The starting design is a 67-residue minibinder whose two helices lie against a largely hydrophobic helix of its target, a pilus assembly protein from Alphaproteobacteria.

Target sequence: MKRLLRNFLVDTSAATSFETVIIFPLFTWAWIGTFSFFDAYRVYNTSIKSTYAIADLISRQTSTVYGYDVEGMAEMLEMMIRDTTGVEMRVTQILRDTEGDYRVDWSHGTGSQAQLYTSNLSEFEDRLPDMANGERVVLVESFVVYEPAFSYGITDLEFENFTVTRPRYAGQVPYDDDMTPPTS

Starting binder sequence: EHHKTKRELILEAFEEYRETLVEIFEEGYELLESGEEDGDEIFVETLAKVFRQTSEYLRRVAEILAQ

This is the structural model for those sequences.
């Protein structure tokens, strides 16, 4: 028994040492790349789901949403995604007026994201849902910067998420651009 | 013979495999970032390419070692 086990261990070590030196680094490198890609896929999926969650939260608002509330939502989104290097948001309420034209009621962008104006809506019209005249929707965009753990010469990835929701209760979400949260 | 040794052939095959994996992952990252296609399909397709290339490399190594 002991002699057979010793012979097996010696034979295995001697016979596989060349293969181990060549094959093992390959599998390690491939596994690291696979884990890195899986983590990017996790961030991709989580950012989509978290953006929907924030949009649902906004759609339920019946009291005024302030500029500082949108900034807080971007921070919450960053916490929900985890392990990201940056998250920015842009929230825009869009009205289709009585003449069938689209207008921006209000827009707030965090960080480097400029707010939208009515002149910007032409690039979004194909992605908006069918809206009746007088209807409002809230456009929620998230901009997620992710740096892969194992770089294959790739810089940061930028995931842009886009969702449209309808105000659930008041037909609109009221907004004020105040950036100063109340003191407790 | 001045031709390559088994070790040299395996190292060359490894370098080709490494370069191919980089291309597969770079394409996967770009497709995922674009958001134009189903992320689940991109993930599965990218991993399938990685596994196919890994199998091809291992087959090549086995052929070299059998010489």
């Amino acid at each position: 028994m002991k002699r057979l086990l010793r012979n097996f261990l010696v034979d295995t070590s001697a016979a596989t040492s060349f293969e181990t030196v060549i094959i093992f680094p390959l599998f390690t490198w491939a596994w690291i790349g696979t884990f890195s890609f899986f983590d990017a896929y996790r961030v991709y999926n989580t950012s989509i789901k978290s953006t929907y969650a924030i949009a649902d939260l906004i759609s339920r608002q019946t009291s005024t949403v302030y500029g500082y509330d949108v900034e807080g939502m971007a921070e919450m989104l960053e916490m929900m995604i985890r392990d990201t290097t940056g998250v920015e948001m842009r929230v825009t309420q869009i009205l289709r007026d009585t003449e069938g034209d689209y207008r921006v009621d209000w827009s707030h962008g965090t960080g480097s994201q400029a707010q939208l104006y009515t002149s910007n809506l032409s690039e979004f019209e194909d992605r908006l849902p069918d809206m009746a005249n007088g209807e409002r929707v809230v456009l929620v965009e998230s901009f997620v910067v992710y740096e892969p753990a194992f770089s294959y010469g790739i810089t940061d990835l930028e995931f842009e998420n886009f969702t449209v929701t309808r105000p659930r209760y008041a037909g609109q979400v009221p907004y004020d651009d105040d950036m100063t949260p109340p003191t407790s | 013979e001045h031709h390559k040794t088994k070790r040299e052939l395996i190292l060359e095959a490894f370098e080709e495999y490494r370069e191919t994996l980089v291309e597969i992952f770079e394409e996967g990252y770009e497709l995922l970032e674009s958001g134009e296609e189903d992320g689940d399909e991109i993930f599965v397709e990218t991993l399938a390419k990685v596994f196919r290339q890994t199998s091809e490399y291992l087959r090549r190594v086995a052929e070299i070692l059998a010489q």

From the binder's first helix, Leu21, Phe25, Tyr29 and Leu32 cover the target from Trp29 to Tyr44, while Glu33 reaches a neighbouring strand. From the second, Phe43 meets target Phe37, Phe38 and Tyr41. All structures and outcomes here come from computational prediction, not measurement. Each variant mutates the binder and is compared with the working design, the best so far.

Does leucine 32 to lysine weaken predicted binding? Yes, it does. Leu32 nestles among target Ala40, Tyr41, Tyr44 and Phe159, whereas the lysine variant cannot be placed reliably. Burying a charge among these rings is probably costly.

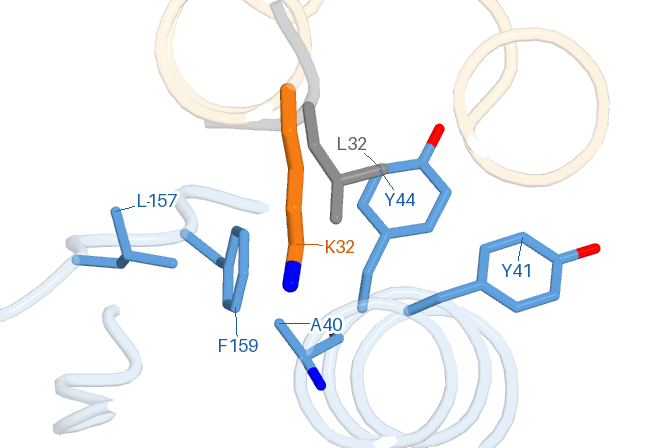
Leucine 32 to lysine, overlaid on the earlier pose near target Tyr41, Tyr44 and Phe159, with the old side chain gray, the new orange and the target blue. Here and below, any dashes link polar atoms that lie close in one sampled model; some don't hold up in repeat predictions, and the text doesn't count them.

What verdict would you give tyrosine 29 to lysine? Unfavourable; predicted binding goes down. Tyr29 hydrogen-bonds to target Ser36 and the Phe37 backbone, and touches Ala40, Pro148, Ile154 and Leu157. With lysine the binding mode becomes uncertain, suggesting that a flexible, charged chain cannot replace the ring.

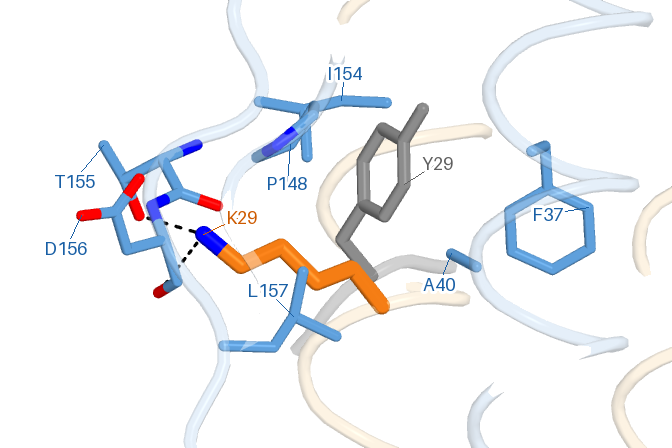
Tyrosine 29 to lysine, with target Phe37, Ala40, Pro148, Ile154 and Leu157.

Do phenylalanine 14 to leucine, glutamate 26 to lysine and glutamate 37 to serine weaken the interaction? No, it is predicted to tighten, and all three are kept. Leu14 adds target Ile23 to its predecessor's Leu26 contact, Lys26 loses steady contact with target Ile154, and the binder's loop position 37 stays peripheral. Their separate contributions are unknown.

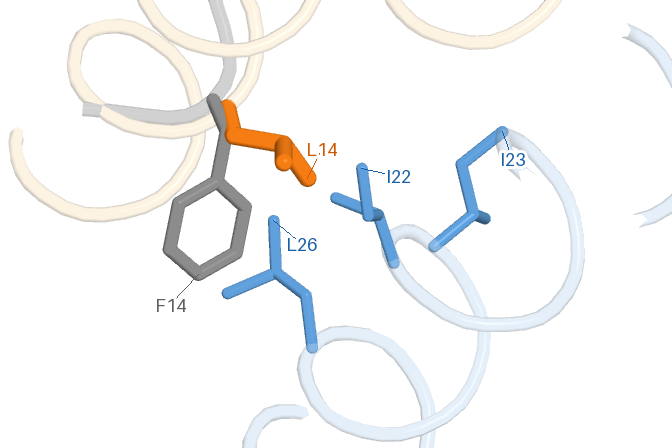
Phenylalanine 14 to leucine, with target Ile22, Ile23 and Leu26.

Is the binder improved by leucine 47 to valine? It appears so in the model, and valine stays. Both side chains only graze target Thr34. Elsewhere, binder Ile10 gains target Phe18, while some contacts with target Leu26 and Phe27 vanish. These shifts do not explain the improvement.

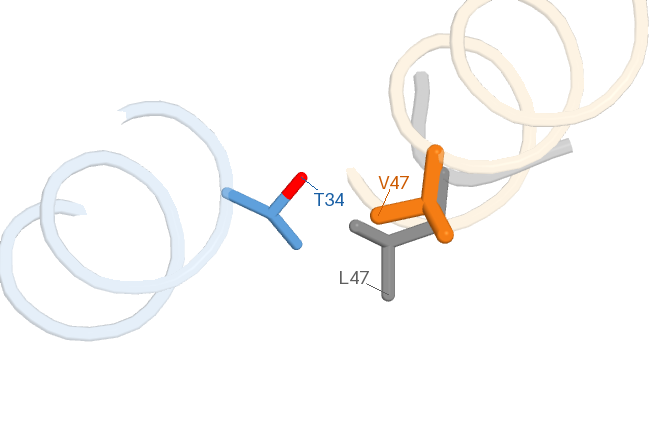
Leucine 47 to valine, with target Thr34.

Do tyrosine 17 to alanine, serine 37 to aspartate and phenylalanine 43 to leucine weaken binding? No, they strengthen predicted binding and join the working design. Position 17 trades target Pro25 for Leu26, which binder Leu14 and Leu21 now also reach. Leu43 keeps the phenylalanine's three aromatic partners, and Asp37 remains marginal. Smaller side chains may let the helices settle closer.

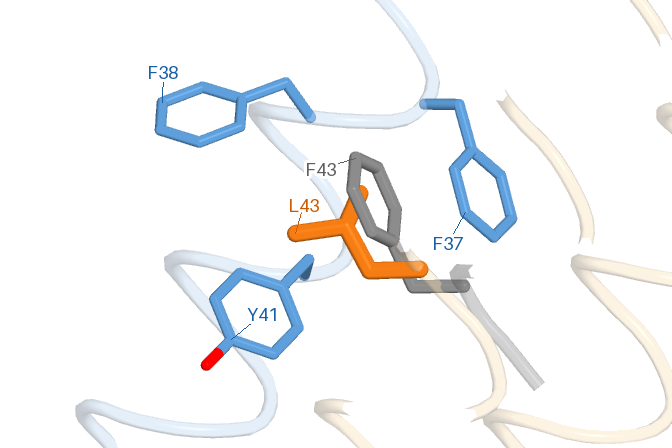
Phenylalanine 43 to leucine, with target Phe37, Phe38 and Tyr41.

How would you judge arginine 7 to leucine, leucine 32 to glutamine and aspartate 40 to leucine? Very unfavourable; predicted binding falls sharply, and no dependable placement emerges. Previously, Arg7 touched target Phe18, Leu32 filled its aromatic niche, and Asp40 hydrogen-bonded to target Tyr41. A polar residue at 32 is again suspect, though the blame cannot be divided.

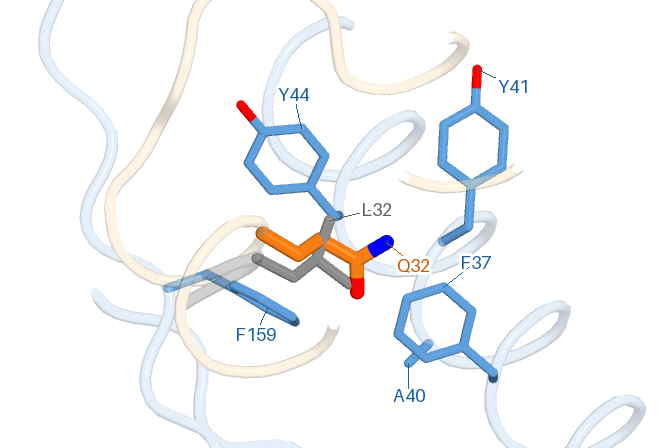
Leucine 32 to glutamine, with target Phe37, Ala40, Tyr41, Tyr44 and Phe159.

Do valine 22 to tryptophan, glutamate 33 to tyrosine and glycine 39 to valine weaken the interaction? Yes, greatly, according to the prediction. Trp22 retains target Trp29 and Tyr152, and Val39 presses against target Tyr41 and Tyr44. Tyr33 exchanges a hydrogen bond to the target's Glu158 backbone for one to the Tyr146 backbone. The added bulk may crowd the interface despite making contacts.

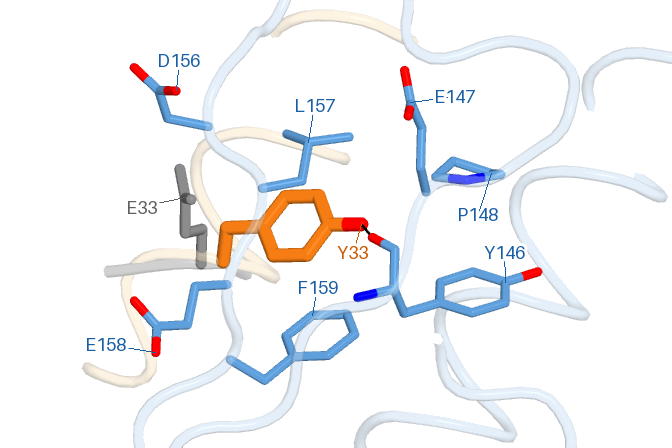
Glutamate 33 to tyrosine, with target Tyr146, Leu157, Glu158 and Phe159.

Is the binder improved by valine 22 to alanine and leucine 58 to glutamate? Computationally, it appears so, and both carry forward. Ala22 releases target Trp29 but keeps Tyr152, while position 58 moves from target Phe27 to Ile23. Binder Val61 and Leu65 gain target Ile22, hinting that the second helix sits better.

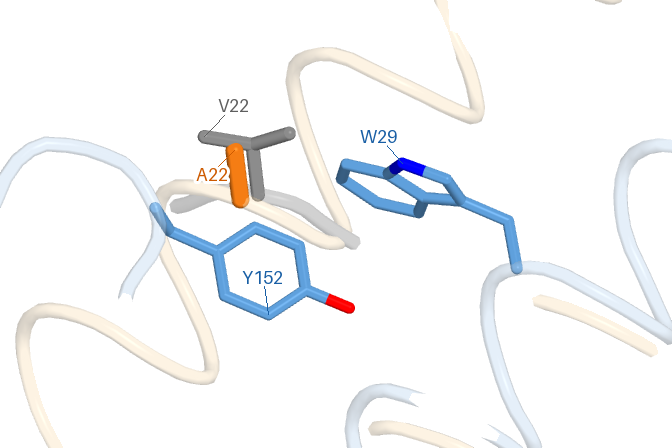
Valine 22 to alanine, with target Trp29 and Tyr152.

Do leucine 21 to glutamine and isoleucine 42 to phenylalanine weaken predicted binding? Yes. Gln21 stays against target Trp29 and Ala30, adding hydrogen bonds to Tyr152 and the Leu26 backbone, and Phe42 engages target Phe37 more fully. However, binder Tyr29 and Gly39 lose hydrogen bonds to the target's Phe150 backbone and Tyr44, respectively. The new bonds may not repay burying a polar amide.

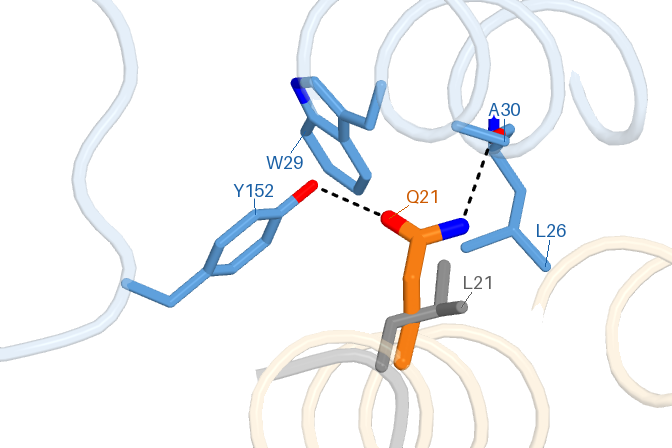
Leucine 21 to glutamine, with target Leu26, Trp29, Ala30 and Tyr152.

What is your verdict on alanine 17 to tyrosine? Unfavourable; expected binding drops. The restored ring meets target Pro25 and Trp29 instead of Leu26. Binder Leu21 also loses target Leu26, and binder Ile10 and Tyr57 lose target Ile22. This isolated reversal favours alanine, plausibly because tyrosine props the surfaces apart.

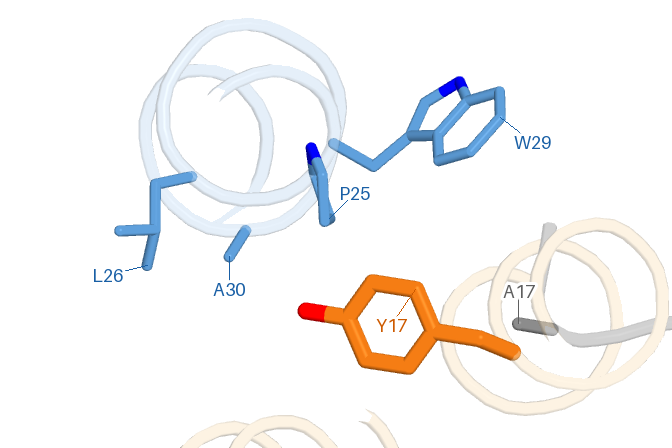
Alanine 17 to tyrosine, with target Pro25, Leu26, Trp29 and Ala30.

Does aspartate 37 to asparagine weaken the interaction? No, it is essentially unaffected in the model, so aspartate remains. Asp37 only brushes target Tyr44, whereas Asn37 hydrogen-bonds to it through its backbone. Neither that bond nor the charge seems decisive at this edge.

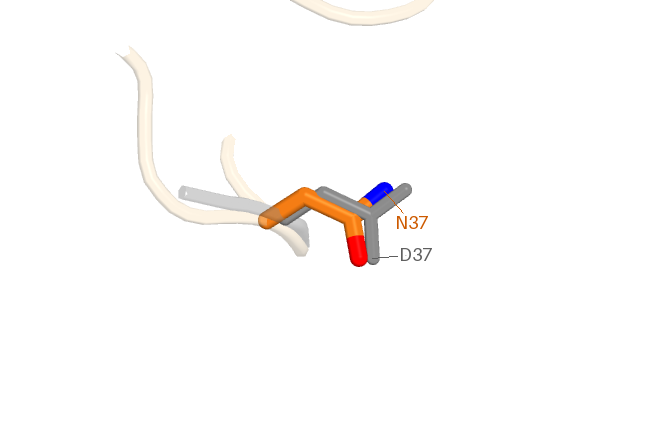
Aspartate 37 to asparagine, with no target residue close enough to draw.

Is the binder improved by phenylalanine 25 to isoleucine, glutamate 33 to serine and tyrosine 57 to phenylalanine? It appears not; predicted binding worsens. Ile25 keeps target Gly33 and Tyr152 but loses Thr34 and Phe37. Ser33 trades target Leu157 and Glu158 for Phe159, and Phe57 lacks the hydroxyl to bond with the target's Ile22 backbone. Any of these losses could contribute.

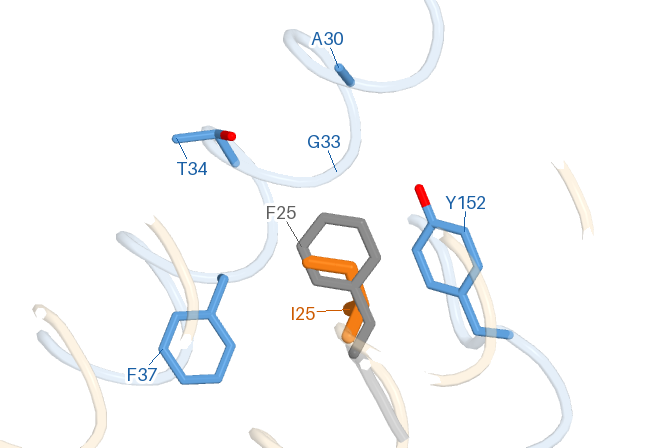
Phenylalanine 25 to isoleucine, with target Gly33, Thr34, Phe37 and Tyr152.

Do lysine 26 to methionine, glutamate 33 to asparagine and leucine 43 to valine weaken predicted binding? Yes, severely. Met26 touches target Ile154, as Lys26 by now does, and Val43 keeps the same aromatic neighbours. Asn33 preserves the bond to the target's Glu158 backbone but loses Leu157. Binder Tyr29 and Gly39 each lose a hydrogen bond, suggesting a wider disturbance.

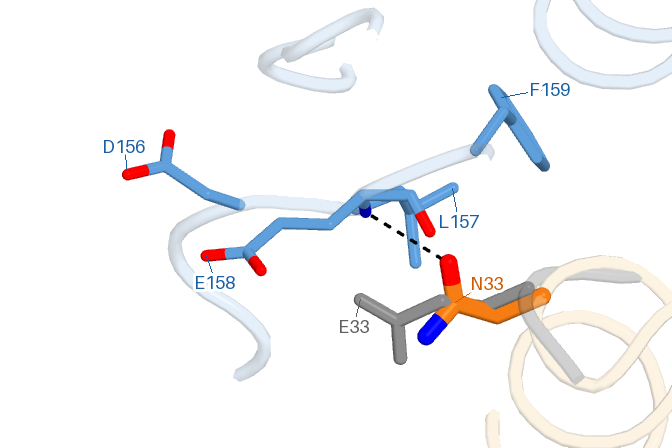
Glutamate 33 to asparagine, with target Leu157, Glu158 and Phe159.

How would you rate glycine 28 to tyrosine with glutamate 58 to tyrosine? Strongly unfavourable; predicted binding plunges, leaving the complex's arrangement in doubt. Gly28 lay just beside target Phe37, and Glu58 against target Ile23. There may be no room for one or both rings.

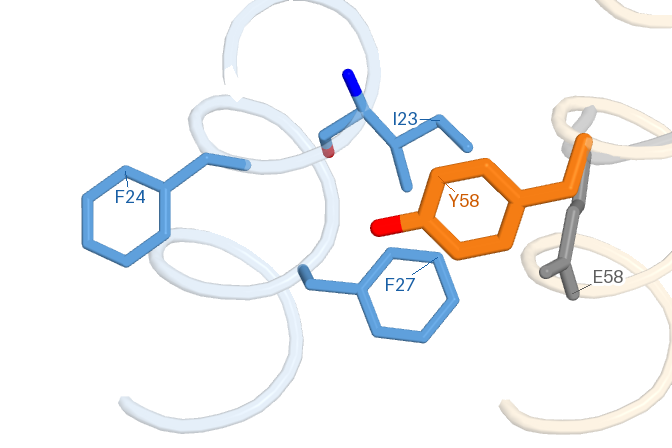
Glutamate 58 to tyrosine, overlaid on the earlier pose beside target Ile23, Phe24 and Phe27.

Do leucine 32 to phenylalanine and glutamate 33 to arginine weaken the interaction? Yes, the modelled interaction weakens. Phe32 keeps leucine's partners and adds target Phe159, but Arg33 only skims the target strand, forfeiting the Glu158 backbone bond. That loss may outweigh the extra hydrophobic contact.

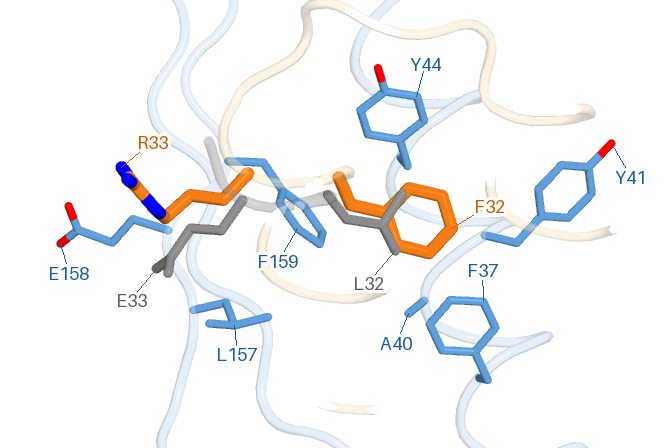
Leucine 32 to phenylalanine and glutamate 33 to arginine, with target Tyr41, Tyr44, Glu158 and Phe159.

Is the binder improved by phenylalanine 25 to tryptophan and tyrosine 29 to phenylalanine? It appears not; computed binding declines. Trp25 shifts from target Thr34 and Phe37 toward Trp29 and Ala30. Phe29 retains the hydrophobic contacts but loses hydrogen bonds to target Ser36 and the Phe150 backbone. Aromatic character alone seems insufficient for this pair.

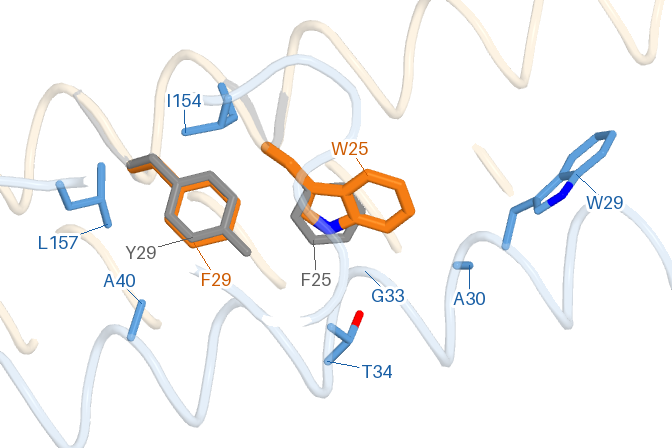
Phenylalanine 25 to tryptophan and tyrosine 29 to phenylalanine, with target Trp29, Ala30, Thr34, Ile154 and Leu157.

Does leucine 43 to isoleucine weaken predicted binding? Yes, it does. Both touch target Phe37, Phe38 and Tyr41, so the contacts offer no explanation. Branching next to the backbone, which the earlier valine shares, may fit less well here.

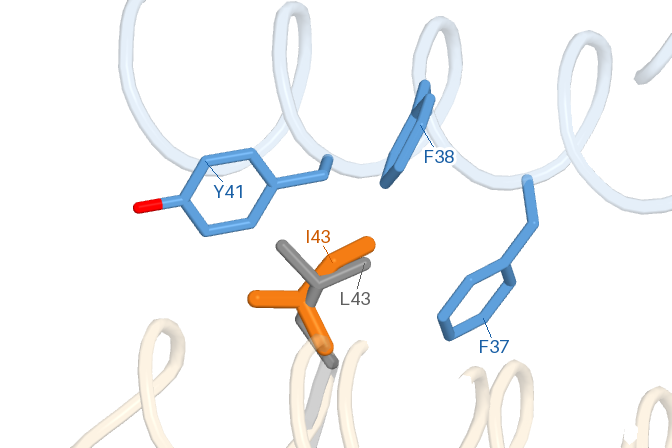
Leucine 43 to isoleucine, with target Phe37, Phe38 and Tyr41.

What verdict would you give arginine 18 to glutamine, glycine 39 to arginine and valine 50 to arginine? Unfavourable; predicted binding goes down. Gln18 keeps target Trp29. Arg39 replaces glycine's backbone bond to target Tyr44 with a bond to Asn45, and Arg50, where valine made little contact, bonds to target Thr34 beside Ala30 and Trp31. Placing two charges against this oily surface may cost more than it returns.

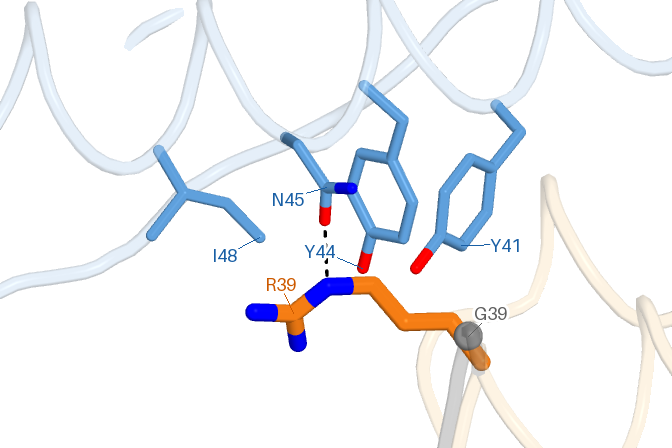
Glycine 39 to arginine, with target Tyr41, Tyr44, Asn45 and Ile48.

The best design overall is the variant that introduced Ala22 and Glu58, which also carries Leu14, Ala17, Lys26, Asp37, Leu43 and Val47. Its interface is confidently modelled, and it is predicted to bind far better than the start.

Final binder sequence: EHHKTKRELILEALEEARETLAEIFKEGYELLESGEDDGDEILVETVAKVFRQTSEYERRVAEILAQ

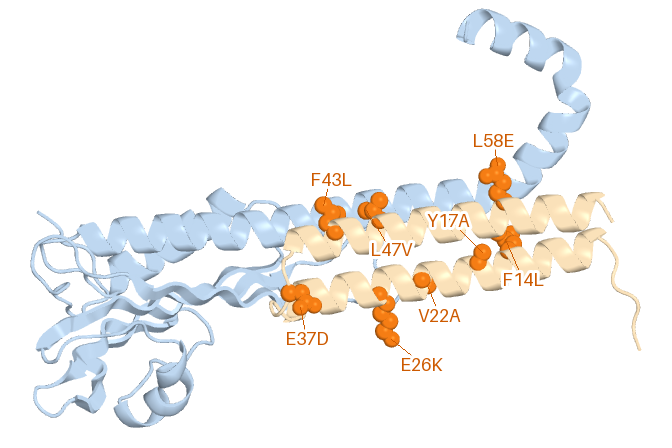
The final complex, with the target pale blue, the binder pale orange and side chains that differ from the start as orange spheres.

For this target, the predictions favour a close-fitting hydrophobic core with a few well-placed hydrogen bonds. Binder Tyr29 supplies both a ring and polar contacts between the target's helix and loop, while Leu32 and Leu43 fit against target Phe37 and Tyr41. Binder Ala17 leaves room around target Leu26, and valine is preferred to leucine at binder position 47.

Evidence from combined mutations, which is less certain, supports binder Leu21 and Phe25 along the target helix, Glu33 at the strand, Tyr57 bonding to the target backbone, and small residues at 22, 28 and 39. The predictions discourage lysine at binder positions 29 and 32, branching next to the backbone at 43, and bulk added to these snug sites, even when it creates new contacts.